Engineer: The target is a DUF3461 family protein from Oceanisphaera, with this sequence: MSDFPTLIAMGIENTRAIARFKVCHTSTEDQLKIYFHPAQDGCQPASLKFGFSHQDDKTVLGQALSELHLLLGEEPSTTDAKLAIAENLTNLEQVMHAKMEEIRQRLASL

The starting binder is this nanobody: QVQLQESGGGLVQAGGSLRLSCAASGSSIRGKIMGWYRQAPGKQREFVAISFSSNRNYAGSVKGRFTISRDNAKNTVYLQMNSLEPEDTAVYYCNVLEGRTLYWGQGTQVTVSA

Predicted complex (target, then binder):
């Protein structure tokens, strides 16, 4: 049973095969590179690369990074940490906004 | 909640082609990871192809023969399968990642005869 739906959706059915990952930031996109154990050599390891345009919604990248950090226990780079924190802040804001709307509606009905 | 319906499966002779469709309803597929997987009798389900933004990734066994594409206006993802061989016989499933939940279609049977 996998607890990593984003990684599975990205075509990685055996998450235990993941050895490491990194995010590369270019002028036009962020690139998530995932490297696997069985086919690795020093120059051309078996890997998958995913591009995320700077104009793309970063939700999938944030979800993938959260799953990778949970899976591997690795400390993210500063940029990875910013993306994960931004996702957490967005989720918290949505929950708080929904709660405030509920409270406002209850006050209005008095 | 997104619902997926595959179609286009059937019986085809080796060397033939088929195009599978996966129509989504209940949510837009724009910007989401969509994929094709297959399961042959007695085997585990295996990855075939994914489409996400500009990314297109394929299993090694189908690379060069299969092409995933999408039409966001029709809310549909496609799998063009060329040069089919008997080992491609399987039930083909599409999926989509909605939030943190994978949603799967019911599958369409593809049978490739020698």
């Amino acid at each position: 049973m996998s607890d990593f739906p984003t990684l599975i959706a990205m075509g990685i059915e055996n998450t235990r095969a993941i050895a490491r990952f990194k995010v590369c930031h270019t002028s036009t996109e962020d690139q998530l590179k995932i490297y696997f154990h069985p086919a690795q050599d020093g120059c051309q390891p078996a890997s998958l690369k995913f591009g995320f345009s700077h104009q793309d919604d970063k939700t999938v990248l944030g979800q993938a990074l959260s799953e990778l950090h949970l899976l591997l226990g690795e400390e993210p780079s500063t940029t990875d940490a910013k993306l994960a924190i931004a996702e957490n802040l967005t989720n918290l804001e949505q929950v708080m906004h929904a709660k405030m709307e509920e409270i406002r509606q209850r006050l209005a009905s008095l | 909640q997104v619902q997926l319906q595959e179609s286009g499966g059937g019986l085809v002779q080796a060397g033939g082609s088929l195009r599978l469709s996966c129509a989504a309803s209940g949510s837009s597929i724009r910007g989401k990871i969509m994929g094709w997987y297959r399961q042959a009798p007695g085997k585990q389900r295996e990855f075939v192809a994914i489409s996400f933004s500009s990314n297109r990734n394929y299993a090694g066994s189908v690379k060069g023969r299969f092409t995933i594409s999408r039409d966001n206006a029709k809310n549909t993802v496609y799998l063009q399968m060329n040069s089919l061989e008997p080992e491609d016989t399987a039930v083909y499933y599409c999926n989509v990642l909605e939030g943190r939940t994978l949603y799967w279609g019911q599958g369409t049977q593809v049978t490739v005869s020698a």

How does it sit on the target?

Analyst: Every structure and outcome here is a computed prediction, with nothing measured. Numbering runs sequentially along each chain, not by an antibody scheme.

In CDR1, Ile33 rests on target Ala9 and Val60. In CDR2, Ile50 meets target Met10, Phe52 lies against target Phe52 and Val60, and Ser53 hydrogen-bonds to target Asp56. Nearby, Asn55 touches target Phe50 and bonds to the backbone of target Gly51.

In CDR3, Leu97 covers target Pro5, Thr6 and Ala9, and Leu102 covers target Ile8 and Ala9. The Gly99 backbone hydrogen-bonds to target Gln63, which Arg100 also touches. From the framework, Tyr37 and Phe47 reach target Ile8, Gly11 and Glu13.

Engineer: What happens with F52V and G99S? Binder Phe52 lies on target Phe52 and Val60, and Gly99 bonds to target Gln63.

Analyst: That variant ranks far worse than the start and has no reliable pose. Valine may be too short to replace the ring, though the serine could also matter.

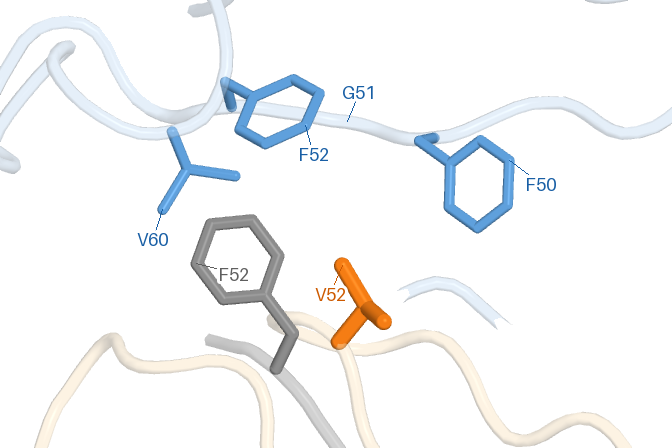
F52V beside target Phe50, Gly51, Phe52 and Val60, with the old side chain gray, the new one orange and target residues blue. The close-ups each come from a single predicted structure, whose polar contacts are dashed; the text counts only contacts that most of the models share.

Engineer: And S53T with L97R? The serine bonds to target Asp56, and the leucine covers target Pro5, Thr6 and Ala9.

Analyst: Predicted binding is greatly diminished, and the placement is uncertain. A long, charged arginine may suit that largely nonpolar helix face poorly.

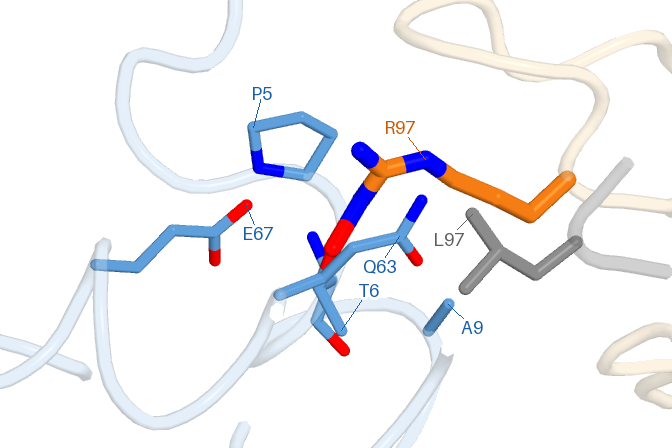
L97R near target Pro5, Thr6, Ala9 and Gln63.

Engineer: I33D and L97T change two residues that both touch target Ala9. How does that fare?

Analyst: It ranks far worse, with no dependable binding geometry. Both changes remove hydrophobic surface, and aspartate would probably be costly to bury beside target Ala9 and Val60.

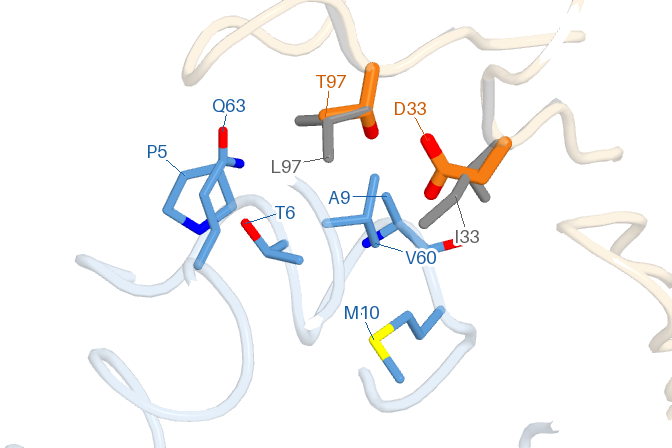
L97T and I33D laid onto the earlier design's pose, near target Pro5, Ala9 and Val60.

Engineer: What about S53Y, L97N and R100Y? The old residues meet target Asp56, the helix around target Ala9, and target Gln63, respectively.

Analyst: This one ranks worse. Tyr53 touches target Phe52, Asp56 and Val60 and bonds to target Asp57, while Tyr100 reaches target Pro5, Gln63 and Glu67. However, Asn97 keeps only target Ala9, and Gly99 loses its hydrogen bond. Those losses may outweigh the added contacts.

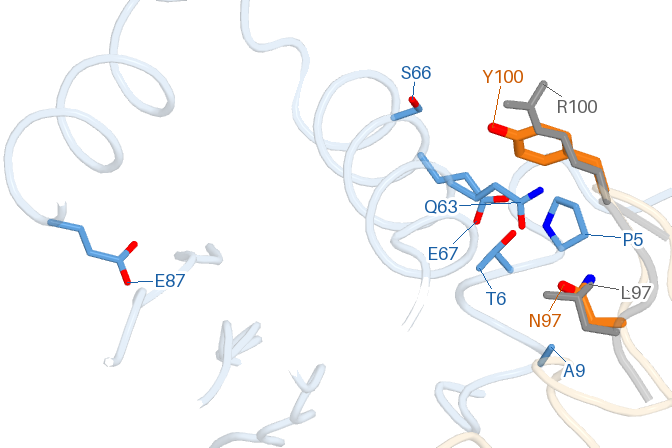
R100Y and L97N with target Pro5, Ala9, Gln63 and Glu67.

Engineer: How about I33W and L102M, where Ile33 touches target Ala9 and Val60, and Leu102 touches target Ile8 and Ala9?

Analyst: The pair is predicted to diminish binding. No trustworthy pose emerges, so crowding by the bulky tryptophan is only a possibility.

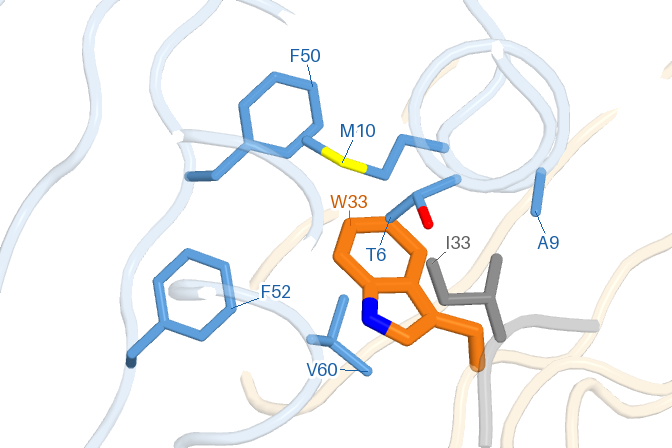
I33W among target Ala9, Met10, Phe52 and Val60.

Engineer: Take I50N, L97Q and L102F. Ile50 sits on target Met10, and the two leucines share target Ala9 on the same helix.

Analyst: The ranking is about the same, so the start remains the current lead. The pose shifts: Asn50 bonds to the backbone of target Ala9 and Met10, Gln97 bonds to target Thr6, and Phe102 covers target Pro5 and Ala9. Binder Tyr37 and Ser53 lose hydrogen bonds, so gains and losses may roughly cancel.

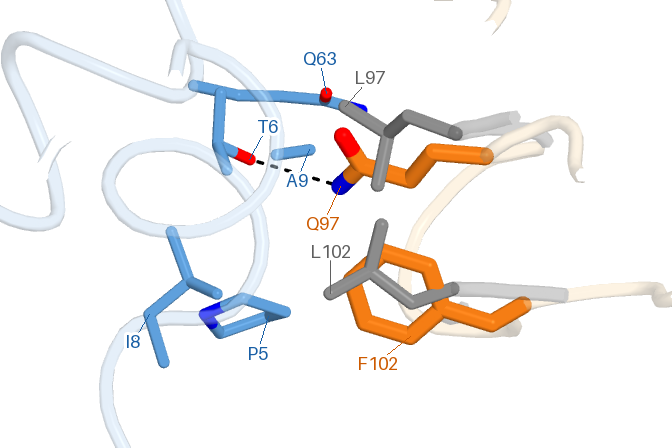
L97Q and L102F beside target Pro5, Thr6, Ile8 and Ala9.

Engineer: What do F52L and G99Q do? They replace the ring on target Phe52 and Val60 and the glycine bonded to target Gln63.

Analyst: They rank worse. Leu52 keeps the ring's partners, but Gln99 makes no consistent contact. The lost bond, the smaller side chain at 52, or both could be responsible.

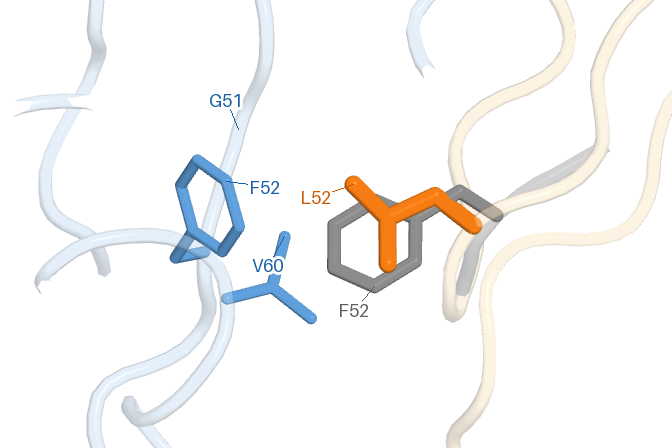
F52L with target Gly51, Phe52 and Val60.

Engineer: And F52M with N55V? That changes the same ring, plus the asparagine that meets target Phe50 and Gly51.

Analyst: Expected binding diminishes, and the pose is unresolved. Methionine lacks a flat aromatic face and valine cannot make a side-chain hydrogen bond, so either could contribute.

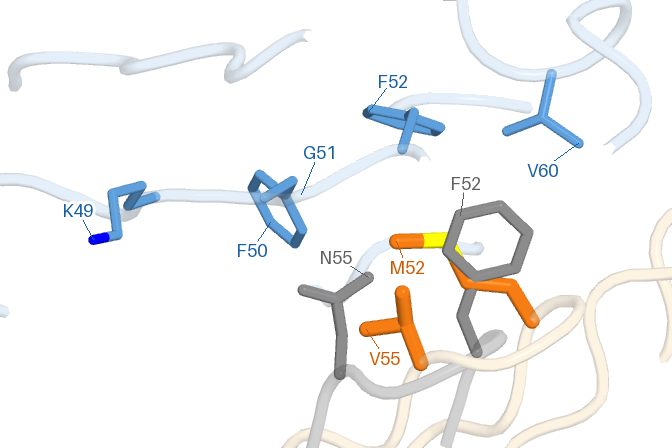
F52M and N55V near target Phe50, Gly51, Phe52 and Val60.

Engineer: Where does N55L with L102I land? Asn55 bonds to target Gly51, and Leu102 rests on target Ile8 and Ala9.

Analyst: It ranks far worse. There are no reliable contacts to explain why, although isoleucine branches closer to the backbone than leucine and might fit the helix less well.

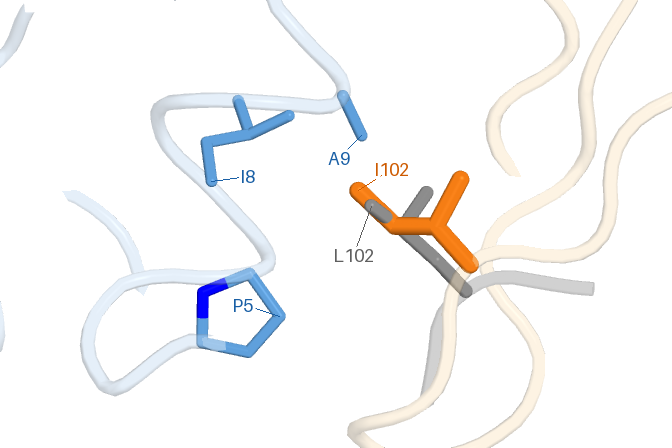
L102I beside target Pro5, Ile8 and Ala9.

Engineer: Consider I50L, N55H and G99N, at residues touching target Met10, Phe50 and Gln63, respectively.

Analyst: Together they sharply diminish predicted binding, leaving no convincing pose. Glycine may permit a loop shape that other residues disturb, but its effect isn't isolated.

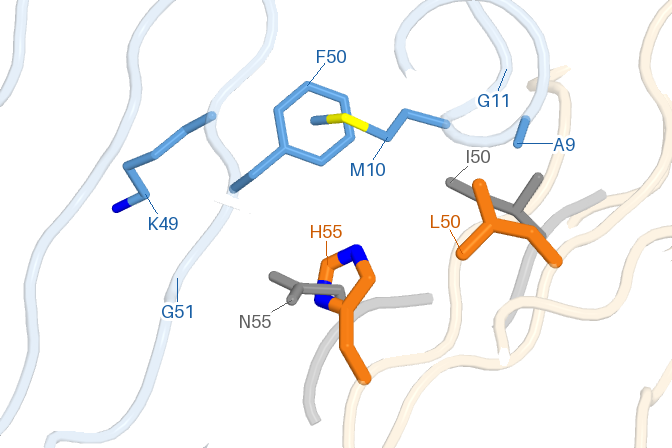
I50L and N55H with target Met10, Phe50 and Gly51.

Engineer: I33Y and L97F put rings in place of two aliphatic residues on target Ala9. What follows?

Analyst: The variant ranks far worse and cannot be placed with confidence. Two rings may be too bulky for that part of the helix.

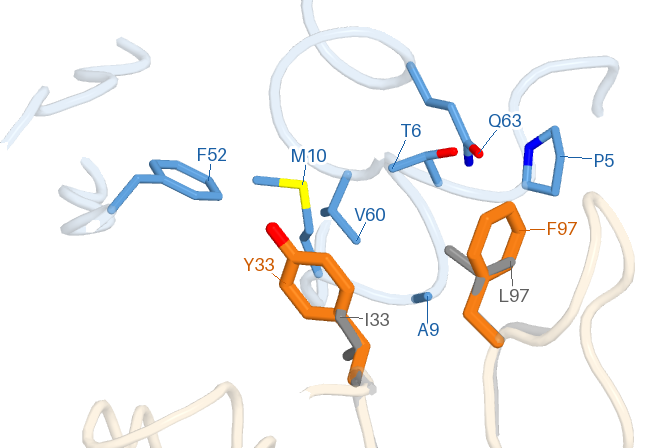
L97F and I33Y laid onto the earlier design's pose, near target Thr6, Ala9, Met10 and Val60.

Engineer: What of S53R and L97Y, replacing the serine at target Asp56 and the leucine over target Pro5, Thr6 and Ala9?

Analyst: Binding is predicted to diminish. Arginine could in principle pair with the aspartate, but the pose is too uncertain to show that, or whether tyrosine fits.

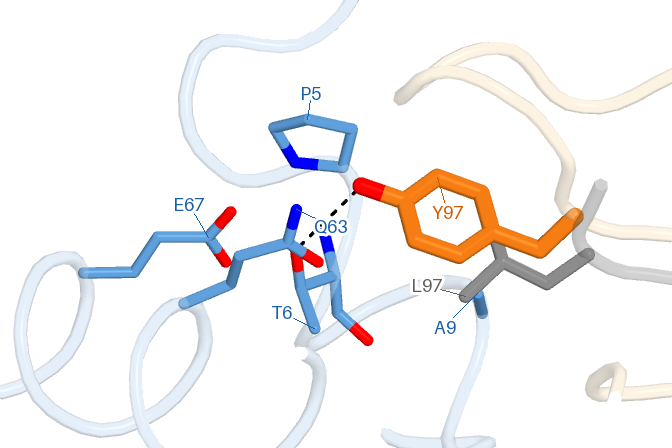
L97Y near target Pro5, Thr6, Ala9 and Gln63.

Engineer: How do N55F and R100K compare? Asn55 meets target Phe50 and Gly51, and Arg100 leans on target Gln63.

Analyst: They rank far worse than the current lead. With no settled pose, the cause is unclear; the ring's bulk and the loss of arginine's broad charged tip are both candidates.

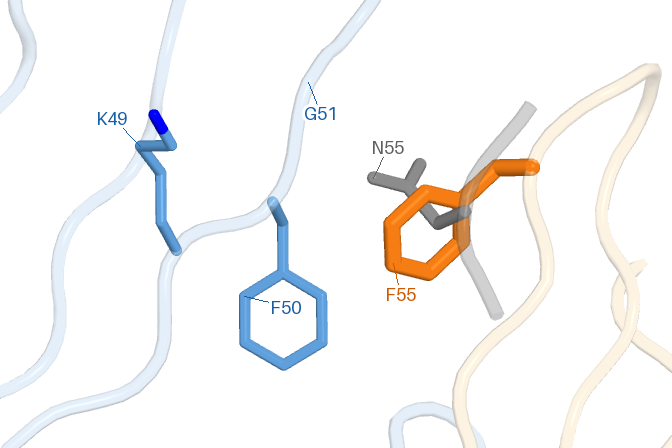
N55F beside target Lys49, Phe50 and Gly51.

Engineer: And I33L, R100M and L102Y? Ile33 and Leu102 share target Ala9, while Arg100 touches target Gln63.

Analyst: Modelled binding diminishes greatly, and no clear pose forms. Removing the charge at 100 or enlarging 102 might unsettle CDR3, but the three effects can't be separated.

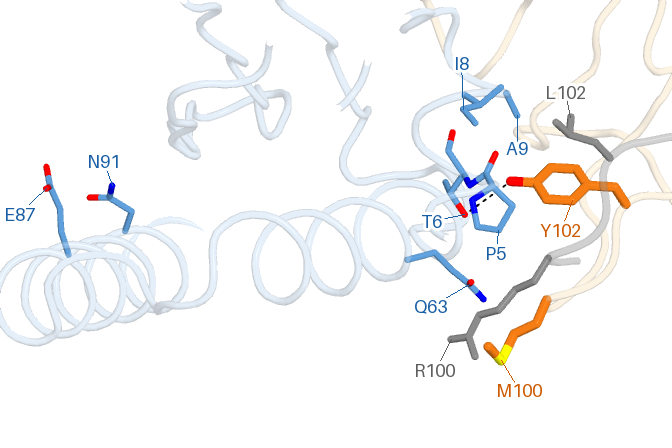
L102Y and R100M with target Ile8, Ala9, Gln63 and Glu87.

Engineer: What about I50L, F52Y and N55L? Ile50 touches target Met10, binder Phe52 meets target Phe52 and Val60, and Asn55 meets target Phe50 and Gly51.

Analyst: This variant ranks better and becomes the current lead, carrying all three changes forward. Leu50 stays on target Met10, and Leu55 stays on target Phe50 without the old hydrogen bond. Tyr52 keeps the ring contacts and adds a bond to the backbone of target Asp57. Binder Tyr37 and Trp104 also settle against target Ile8.

Keeping the ring while adding a hydroxyl is a plausible benefit, though it isn't isolated. I50L and N55L each appear in variants that rank far worse, so the accompanying changes seem to matter.

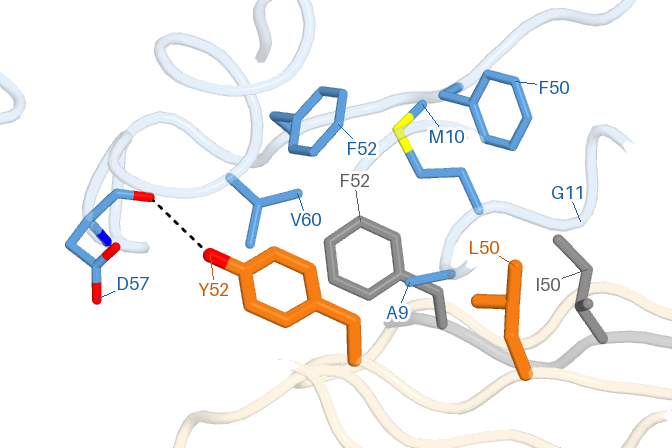
I50L and F52Y among target Met10, Phe52, Asp57 and Val60.

Engineer: On that lead, what do I33L and N57R do?

Analyst: Ile33 now touches target Ala9 and Met10, while binder Asn57 only grazes target Lys49 and Phe50. The changes are predicted to boost binding, and both join the current lead. Leu33 keeps target Ala9, and Arg57 lies against target Phe50. The longer side chain may cover that ring better, although Leu33 could contribute too.

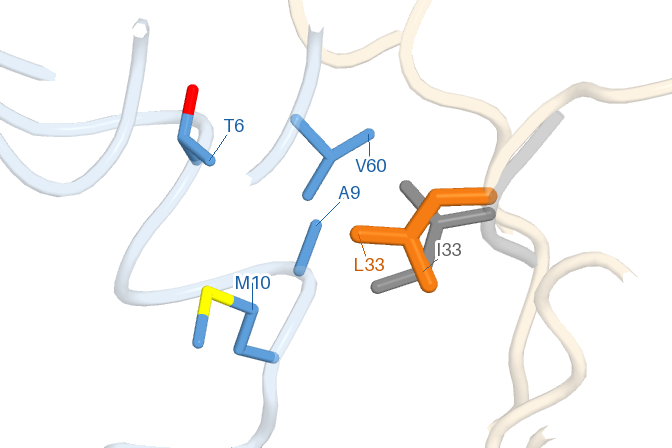
I33L with target Thr6, Ala9, Met10 and Val60.

Engineer: How about L50I and R100N? Leu50 sits on target Met10, and Arg100 on target Gln63.

Analyst: That ranks worse, so neither is kept. Ile50 still touches target Met10, but Asn100 hardly reaches target Pro5 and Gln63. Lost reach at 100 is a likely cause, though the fit at 50 may also differ.

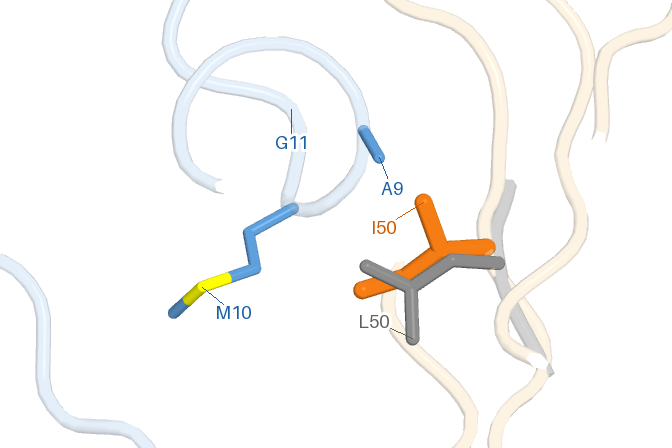
L50I beside target Ala9, Met10 and Gly11.

Engineer: And S53G with R57Q? Binder Ser53 bonds to target Asp56, and Arg57 lies on target Phe50.

Analyst: The pair ranks better and enters the current lead. Gly53 only brushes target Asp56, but Gln57 keeps target Phe50 and bonds to the backbone of target Lys49. Binder Arg45 forms a salt bridge with target Glu13 as Phe47 lets go of it, and Tyr52 gains a bond to the backbone of target Val60. Glutamine's amide may suit the strand backbone, while glycine may let CDR2 adjust.

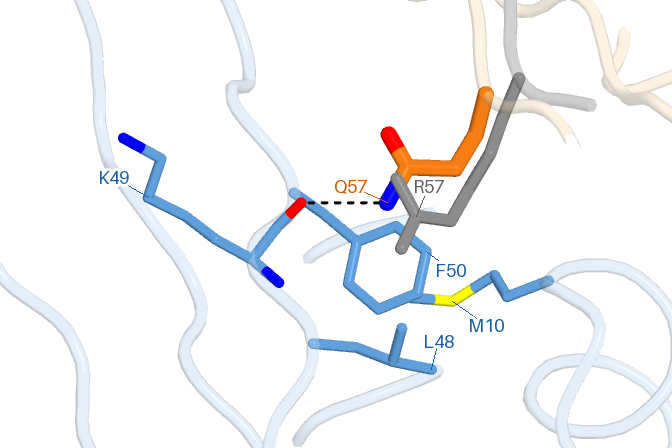
R57Q near target Met10, Leu48, Lys49 and Phe50.

Engineer: Which design is best overall?

Analyst: That variant, which ranks far better than the start and has a confidently predicted interface. It carries I33L, I50L, F52Y, S53G, N55L and N57Q: QVQLQESGGGLVQAGGSLRLSCAASGSSIRGKLMGWYRQAPGKQREFVALSYGSLRQYAGSVKGRFTISRDNAKNTVYLQMNSLEPEDTAVYYCNVLEGRTLYWGQGTQVTVSA

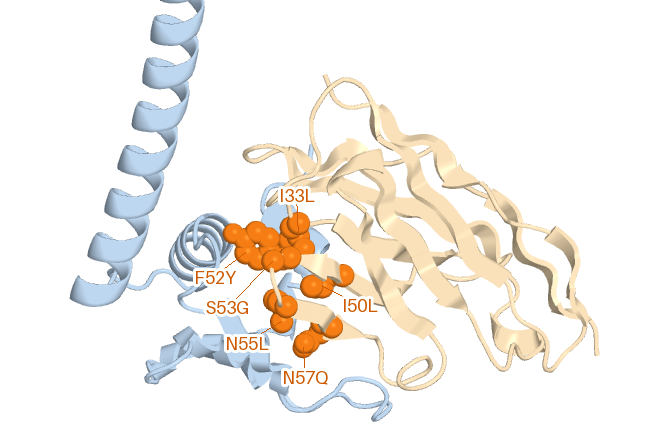
The whole final complex, with the target pale blue, the binder pale orange and side chains that differ from the start as orange spheres.

Engineer: So what does this target want from a binder?

Analyst: The predictions favor medium-sized aliphatic side chains along the target helix from Pro5 to Met10, supplied by binder Leu33, Leu50, Leu97 and Leu102. In CDR2, they favor nonpolar contact combined with hydrogen bonds to the target backbone. Tyr52 does both around target Phe52, Asp57 and Val60, and Gln57 does both at target Lys49 and Phe50, with Leu55 covering target Phe50 and Phe52. Position 53 can be tiny, with binder Ser54 bonding to target Asp56.

They also favor keeping Gly99 at target Gln63 and the long, charged Arg100, which pairs with target Glu87 in the final design. Framework Tyr37, Phe47 and Arg45 hold target Ile8, Gly11 and Glu13.

Variants rank worse when they put charges or rings at binder positions 33 or 97, remove the ring at 52, or replace Gly99 or Arg100. Because every variant combines changes, these preferences are inferences from combinations.